# Nanobody variants against ribonuclease VapC

The target is ribonuclease VapC from Actinomycetota.

Target sequence: MIVIEASAMIGALVDEPANPELLALLADEELHAPALLDFEVASALRGHVRGGLLDRARLDEAVEDFAALHIGRHHMTEALGEILELRDNFTAYDAAYVVLARVLAVPLVTSDAKMREAERLGARVQLFRPGTD

Starting nanobody, numbered sequentially along the chain: QVQLVESGGGLVQPGGSLRLSCAASGFSFSSAWMTWVRQAPGKGPEWIAVIYASGTKQRTDSTKGRFTISRDNAKNTLYLQMTSLKPEDTALYYCAKARLLLRRFDYRGPGTQVTVSS

In silico complex, binder last:
Amino acid sequence: MIVIEASAMIGALVDEPANPELLALLADEELHAPALLDFEVASALRGHVRGGLLDRARLDEAVEDFAALHIGRHHMTEALGEILELRDNFTAYDAAYVVLARVLAVPLVTSDAKMREAERLGARVQLFRPGTD
Amino acid sequence: QVQLVESGGGLVQPGGSLRLSCAASGFSFSSAWMTWVRQAPGKGPEWIAVIYASGTKQRTDSTKGRFTISRDNAKNTLYLQMTSLKPEDTALYYCAKARLLLRRFDYRGPGTQVTVSS
């Protein structure tokens, strides 16, 4: 069981290639995330298309692939206090992933090196480097 | 509608070479991630290689250095160049559009048989 963070999710969906160890985790693990993951994925895919990094055919396939994943989505209302306690270290968006990983006692899977700071705050972080492009 | 037609298989001796082809239609081939998968008798499907829209390639460790995936976007055709063939490569070979995790295969054609024997 893992918490999947938006940067790692996007890398799996669009990188050519994605990190193979990340792909193995996504295939074998029960996936969890804050419900905000959907909007972070949508925002990142929008940015890729507007930046010329992703054409319409690839966008449509990425959306289909994301929708086909079984991800346990969590509403973070009851965790807002815990999220705000991390305000000096993380944005609320990033803290939501850190707090969920701590609450579930599972690894936080990310490709964003800034998330490693969460180890100092009681989360276990698995950092995957982006693909070569 | 997606259509994929594999060809180029046959009977070869160990150490021989073959080039498989996959003719594609009904989708934007140049934008697609394309893959080769094989199925040996009595075994489940085995992913072999993928080529991304960028031209970047990945392959399974068991075929590293022996099989090369390639594409010709002008002809809407995917290729698998196979060299140094071994009896364990005997299988029905399929092309497909690659999807997330490379473990979801949506076969569209009958495949092409490769048989490696003396």

All structures and effects on binding described here are a prediction model's plausible estimates, not measurements.

Round 1. With R103F in the binder's CDR3, predicted affinity falls. Arg103 rests against target Ala27 in the starting design, whereas the phenylalanine variant cannot be placed on the target with confidence. A flexible, charged side chain may suit this spot better than a rigid ring. The starting design remains the incumbent.

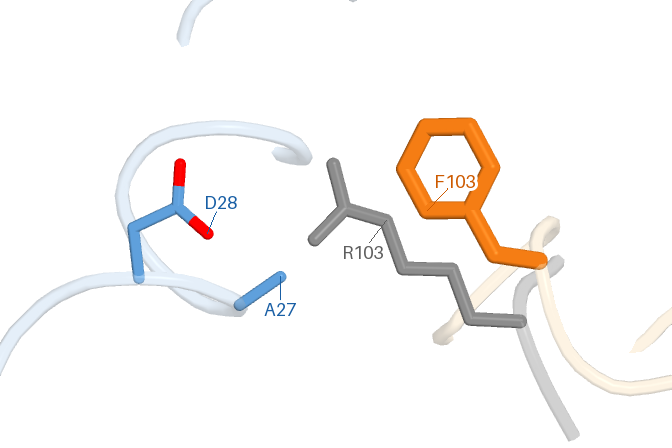
R103F beside target Ala27 and Asp28, with the old side chain in gray, the new one in orange and target residues in blue. Dashes in these pictures mark polar contacts in a single prediction; the text follows the consensus of the predictions, so the two can differ.

Round 2. L101G, also in CDR3, leaves predicted affinity about level and is not kept. Binder Leu101 lies against target Leu26, Ala27 and Leu69, while glycine only grazes target Leu23. Giving up hydrophobic packing usually has a cost, so the contacts do not explain this tolerance.

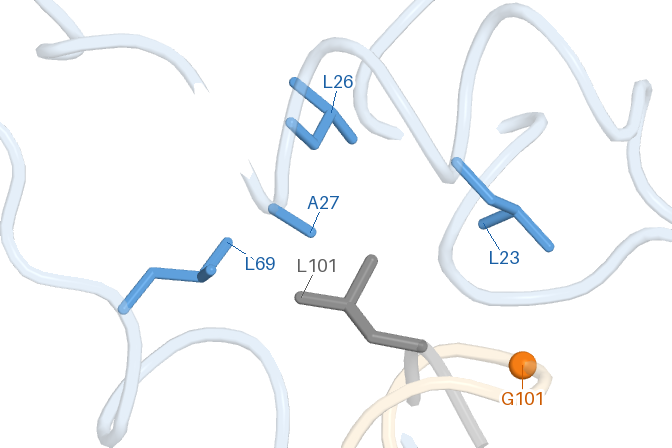
L101G with target Leu23, Leu26, Ala27 and Leu69.

Round 3. S31R/W33E/L100R outperforms the incumbent in silico and takes its place. In CDR1, Arg31 turns a hydrogen bond with target Asp55 into a salt bridge, while Glu33 gives up the tryptophan's contacts with target Val14, Glu16 and Arg58. In CDR3, Leu100 sits against target Ala12, Leu13, Asp65 and Leu69; arginine instead hydrogen-bonds to the backbone of Ala12 and Asp15 and leans on Leu13 and Val14, despite the like charge of Arg58 nearby. Binder Tyr52, Gln58 and Arg99 also gain hydrogen bonds to the target backbone. These polar contacts may outweigh the losses, but no single mutation can take the credit.

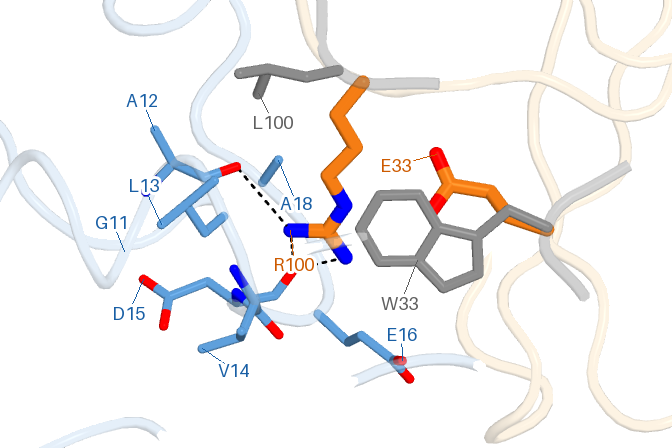
L100R and W33E with the target stretch from Gly11 to Glu16, and Ala18.

Round 4. E33F in CDR1 makes predicted affinity fall sharply and is dropped. Binder Glu33 has no lasting partner on the target, yet phenylalanine here leaves the complex without a reliable arrangement. No lost contact of the glutamate accounts for this; the ring may be hard to accommodate alongside the incumbent's other side chains.

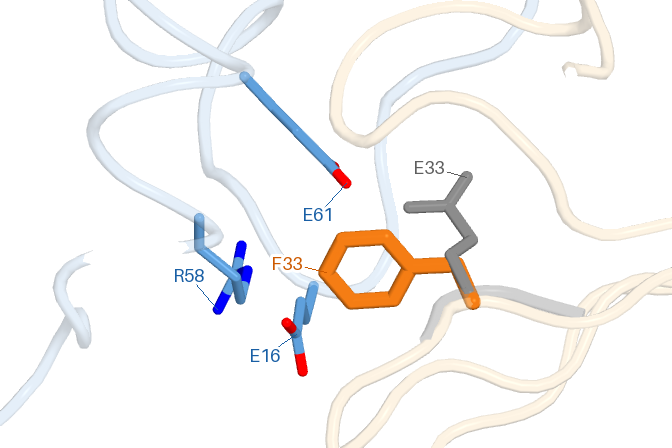
E33F laid onto the earlier design's pose, with target Glu16, Arg58 and Glu61.

Round 5. R103M is inferior by the score, so the incumbent stays. Binder Arg103 now forms a salt bridge with target Asp28, and methionine finds no stable contact in its place. Methionine is also long and flexible, which suggests that the missing positive charge is what matters.

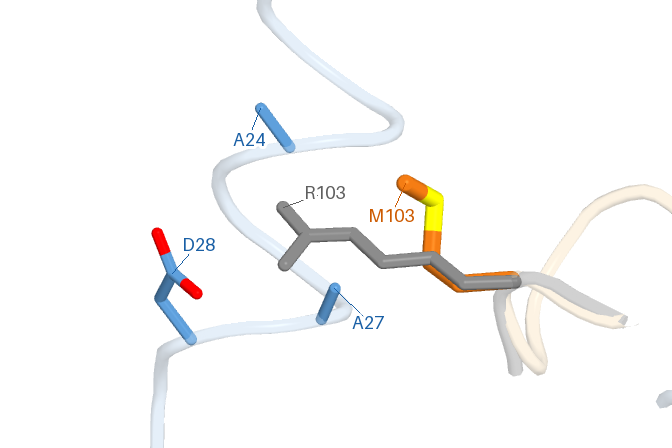
R103M near target Ala24, Ala27 and Asp28.

Round 6. The CDR3 mutation R99K underperforms badly in silico and is set aside. Binder Arg99 forms salt bridges with target Glu64 and Asp65, lies along Glu61 and hydrogen-bonds to its backbone. Lysine preserves the charge but yields no trustworthy complex. This acidic helix probably needs arginine's broad guanidinium group, which can engage several acceptors at once.

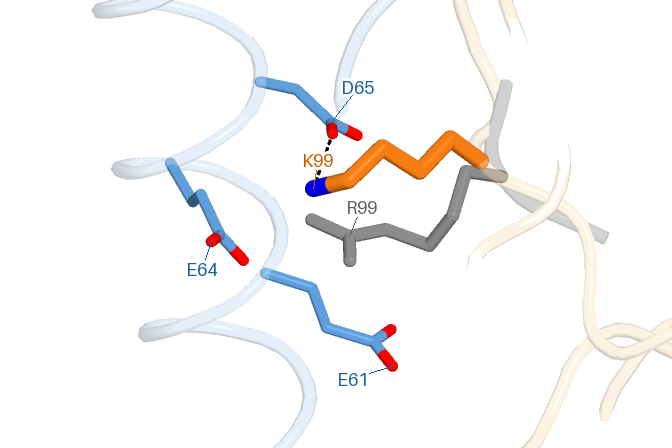
R99K with target Glu61, Glu64 and Asp65.

Round 7. Predicted affinity falls steeply with R100G, and the incumbent holds. Glycine removes the side chain that bonds to the backbone of target Ala12 and Asp15 and touches Leu13 and Val14, and the binder's placement becomes uncertain. Besides losing bulk, the CDR3 loop may become too flexible to present its other residues.

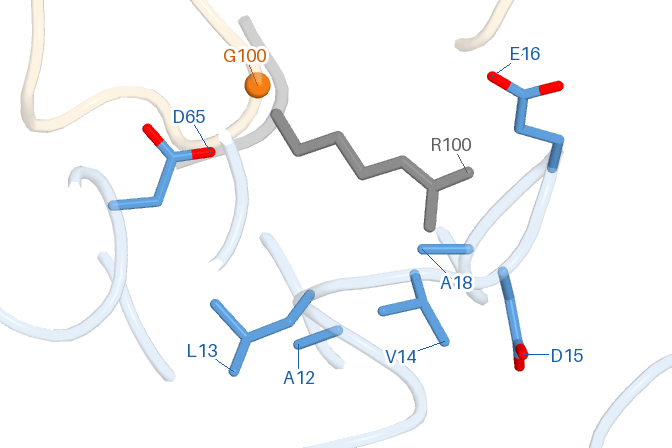
R100G with target Ala12 through Glu16, Ala18 and Asp65.

Round 8. R31S/T56A is superior by the score, and both mutations are carried forward. Binder position 31 returns from a salt bridge to a hydrogen bond with target Asp55. In CDR2, Thr56 presses on target Pro17, whereas alanine only brushes Glu16, Pro17 and Asp133. The gains appear elsewhere: binder Ser54 settles against target Glu16, binder Gln58 bonds to the backbone of target Thr132, and binder Leu101 reaches target Leu23. Smaller side chains may let their neighbours seat better, though the two mutations cannot be separated.

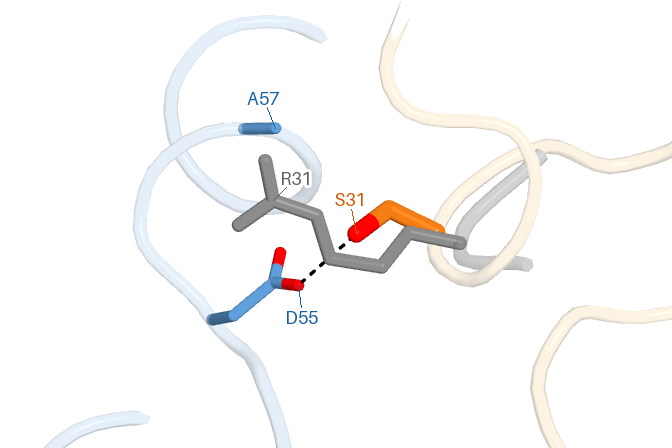
R31S beside target Asp55 and Ala57.

Round 9. K57H in CDR2 performs on a par with the incumbent in silico and is not adopted. Lysine and histidine both hydrogen-bond to target Asp133 through their own backbone. A contact made by the main chain can survive a change of side chain, which probably explains the tie.

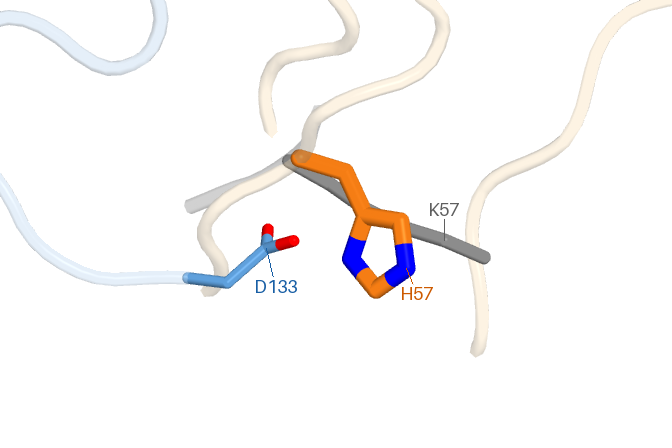
K57H beside target Asp133.

Round 10. With L101V/L102T in CDR3, predicted affinity hardly moves, and the incumbent stays. Binder Leu101 nestles among target Leu13, Leu23, Leu26 and Leu69, while the shorter valine meets Asp65 and Leu69. Binder Leu102 barely reaches target Ala68, and threonine is similarly loose beside Asp65 and Ala68. As in round 2, the exact packing at position 101 seems to count for little.

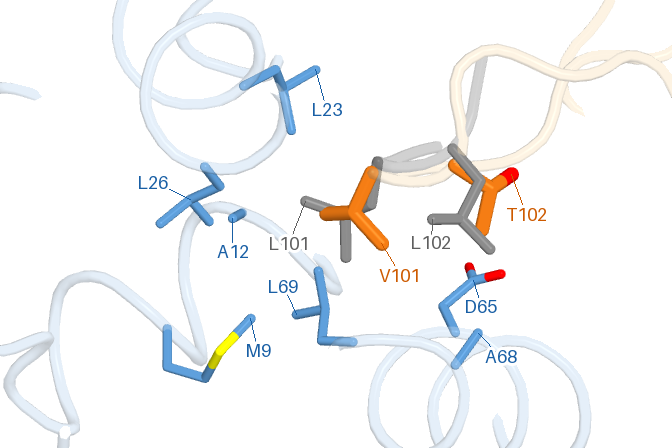
L101V/L102T with target Met9, Ala12, Leu23, Leu26, Asp65, Ala68 and Leu69.

Round 11. A32Y/F105Y is about equal by the score and is not kept. In CDR1, Ala32 has no steady partner, and tyrosine reaches target Ala57 and Glu61. Position 105 in CDR3 makes no lasting contact with either ring. Meanwhile binder Leu101 loses target Leu23 and Leu26, so a gain on one side may be cancelled on the other.

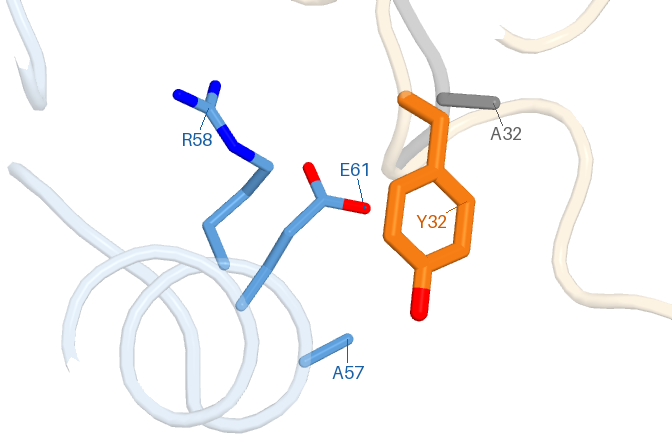
A32Y with target Ala57, Arg58 and Glu61.

Round 12. R100D underperforms by a wide margin in silico and is discarded. The variant has no dependable binding geometry. Aspartate's side chain cannot donate arginine's hydrogen bonds to the backbone of target Ala12 and Asp15, and it offers little nonpolar surface in exchange. Its negative charge is probably also unwelcome near target Asp15, Glu16 and Asp65.

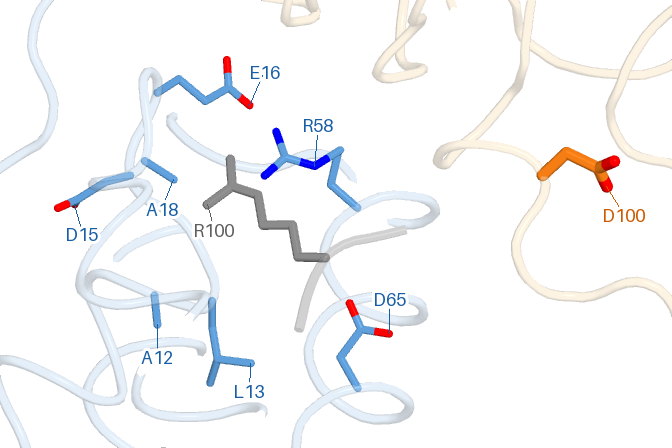
R100D laid onto the earlier design's pose, with target Ala12, Leu13, Asp15, Glu16, Ala18, Arg58 and Asp65.

Round 13. R99I/R100Y/L101I is far inferior by the score, leaving the incumbent in place. The original trio engages the target's acidic helix, the backbone around Ala12 and the leucine patch, while the variant finds no convincing position. Given round 6, losing binder Arg99 could be enough to explain this, so little can be concluded about Tyr100 or Ile101.

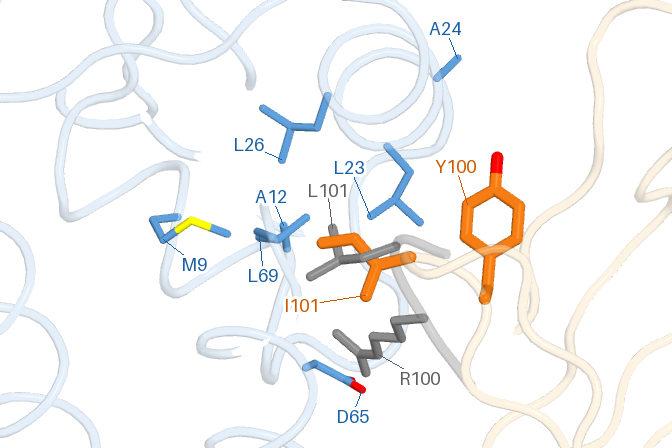
L101I and R100Y with target Met9, Ala12, Leu23, Ala24, Leu26, Asp65 and Leu69.

Round 14. S31N/R103V brings a large fall in predicted affinity and is rejected. In the incumbent, Ser31 hydrogen-bonds to target Asp55, and Arg103 only skims target Ala24 and Ala27. Such modest contacts do not readily explain why the variant cannot be placed reliably. Rounds 1 and 5 cast suspicion on the loss of Arg103, but Asn31 may contribute too.

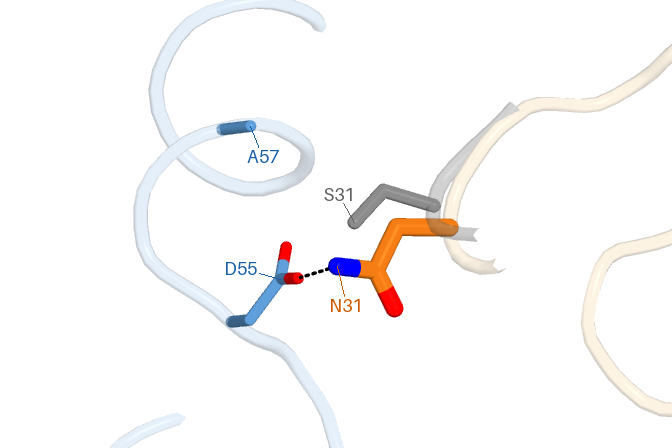
S31N beside target Asp55 and Ala57.

Round 15. R100L/R103F underperforms heavily in silico, and the incumbent is retained. The pair removes binder Arg100's hydrogen bonds to the target backbone and replaces the lightly touching Arg103, and no well-defined complex emerges. The starting design has a defined interface with Leu100, and R103F alone is harmful there. Phenylalanine is thus the likelier cause, although this round does not isolate it.

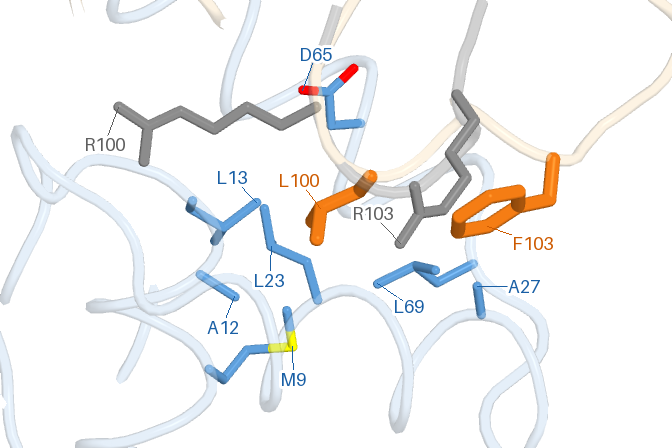
R100L/R103F with target Met9, Ala12, Leu13, Leu23, Ala27, Asp65 and Leu69.

Round 16. With Q58F in CDR2, predicted affinity falls a long way, so glutamine stays. Binder Gln58 lies against target Pro17 and hydrogen-bonds to the backbone of Ala18 and Thr132. Phenylalanine rests on target Pro20 instead, and binder Leu101 loses target Leu26 and Leu69. The ring cannot make the amide's hydrogen bonds, and the changes in CDR3 suggest that these help orient the whole binder.

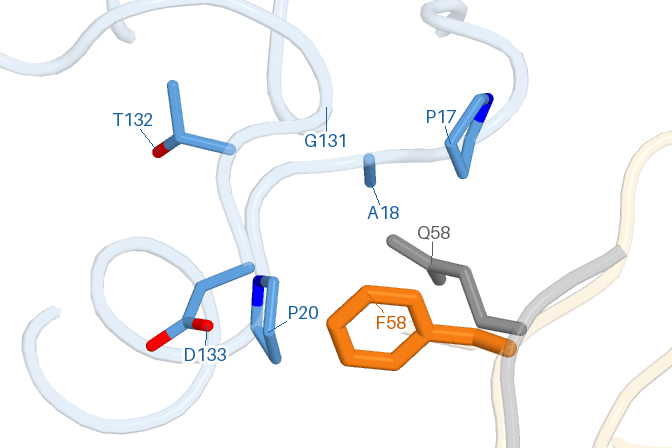
Q58F with target Pro17, Ala18, Pro20, Gly131, Thr132 and Asp133.

Round 17. Predicted affinity rises with R100I, which becomes the incumbent. Isoleucine gives up arginine's bonds to the target backbone and only grazes target Leu23, but it also removes a positive charge from beside target Arg58. Its neighbours readjust: Arg99 gains a salt bridge with target Glu61, Leu101 meets target Ala12, and Leu102 meets target Asp65. Against that, binder Gln58 loses target Thr132, and Leu101 loses target Leu26 and Leu69. Relief of repulsion cannot be the whole story, since glycine and aspartate also remove the positive charge. A bulky, uncharged, branched residue may hold the loop in a more useful shape.

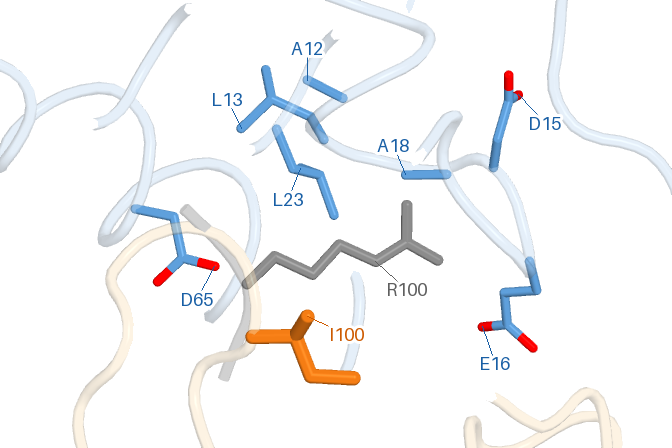
R100I with target Ala12, Leu13, Asp15, Glu16, Ala18, Leu23 and Asp65.

Round 18. E33F outperforms the incumbent in silico and is kept. Binder Glu33 has no steady contact, whereas phenylalanine lies against target Glu16 and Arg58, whose long side chains offer a ring some surface to pack against. The same mutation fares very poorly in round 4, where the binder carries Arg31, Thr56 and Arg100. Arg100 also sits close to target Arg58, so its replacement plausibly makes room for the ring, although the other two differences cannot be excluded.

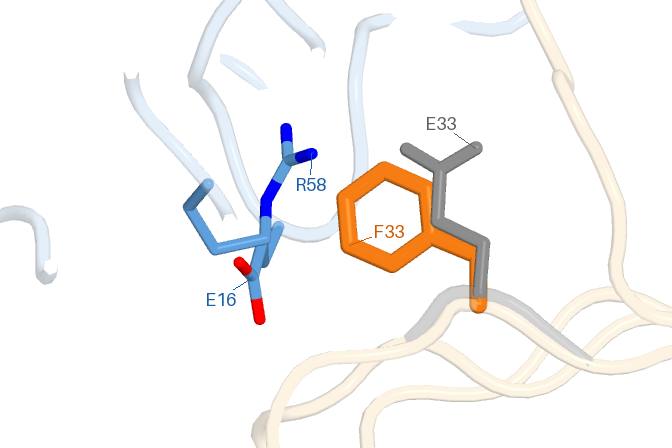
E33F with target Glu16 and Arg58.

The best design overall is the round 18 variant, which differs from the start by W33F/T56A/L100I. It is far superior to the start by the score, and its interface is predicted with confidence.

Final sequence: QVQLVESGGGLVQPGGSLRLSCAASGFSFSSAFMTWVRQAPGKGPEWIAVIYASGAKQRTDSTKGRFTISRDNAKNTLYLQMTSLKPEDTALYYCAKARILLRRFDYRGPGTQVTVSS

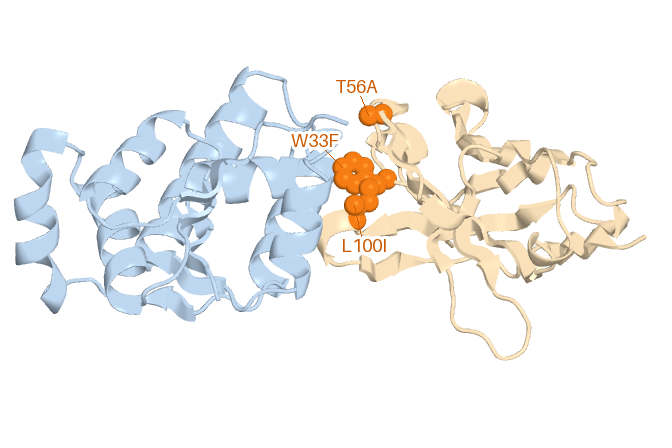
The whole final complex, with the target in pale blue, the binder in pale orange and the side chains that differ from the start as orange spheres.

Against this target, the predictions favor positive charge facing the acidic helix that carries Glu61, Glu64 and Asp65. Binder Arg99 pairs with these residues, and even lysine is a poor substitute. Binder Lys97 adds a salt bridge to Glu61, though it is never varied.

Along the target loop from Glu16 to Ala18, they favor side chains that both pack and hydrogen-bond: binder Gln58, supported by the untested Tyr52 and Ser54. Small residues at binder positions 31 and 56 do well together, with Ser31 bonding to target Asp55.

In CDR3, isoleucine is the preferred residue among those tried at position 100, and in that setting phenylalanine at CDR1 position 33 adds useful packing against target Glu16 and Arg58. Binder Leu101 and Leu102 cover the mostly nonpolar surface around target Leu13, Leu23 and Leu69, although smaller residues are tolerated there in earlier incumbents. Arg103 is best retained despite its light contact, since every variant lacking it underperforms in silico.

The predictions argue against replacing Arg99, putting glycine or aspartate at position 100, exchanging Gln58 for a nonpolar ring, and placing Phe33 in a binder that carries Arg31, Thr56 and Arg100.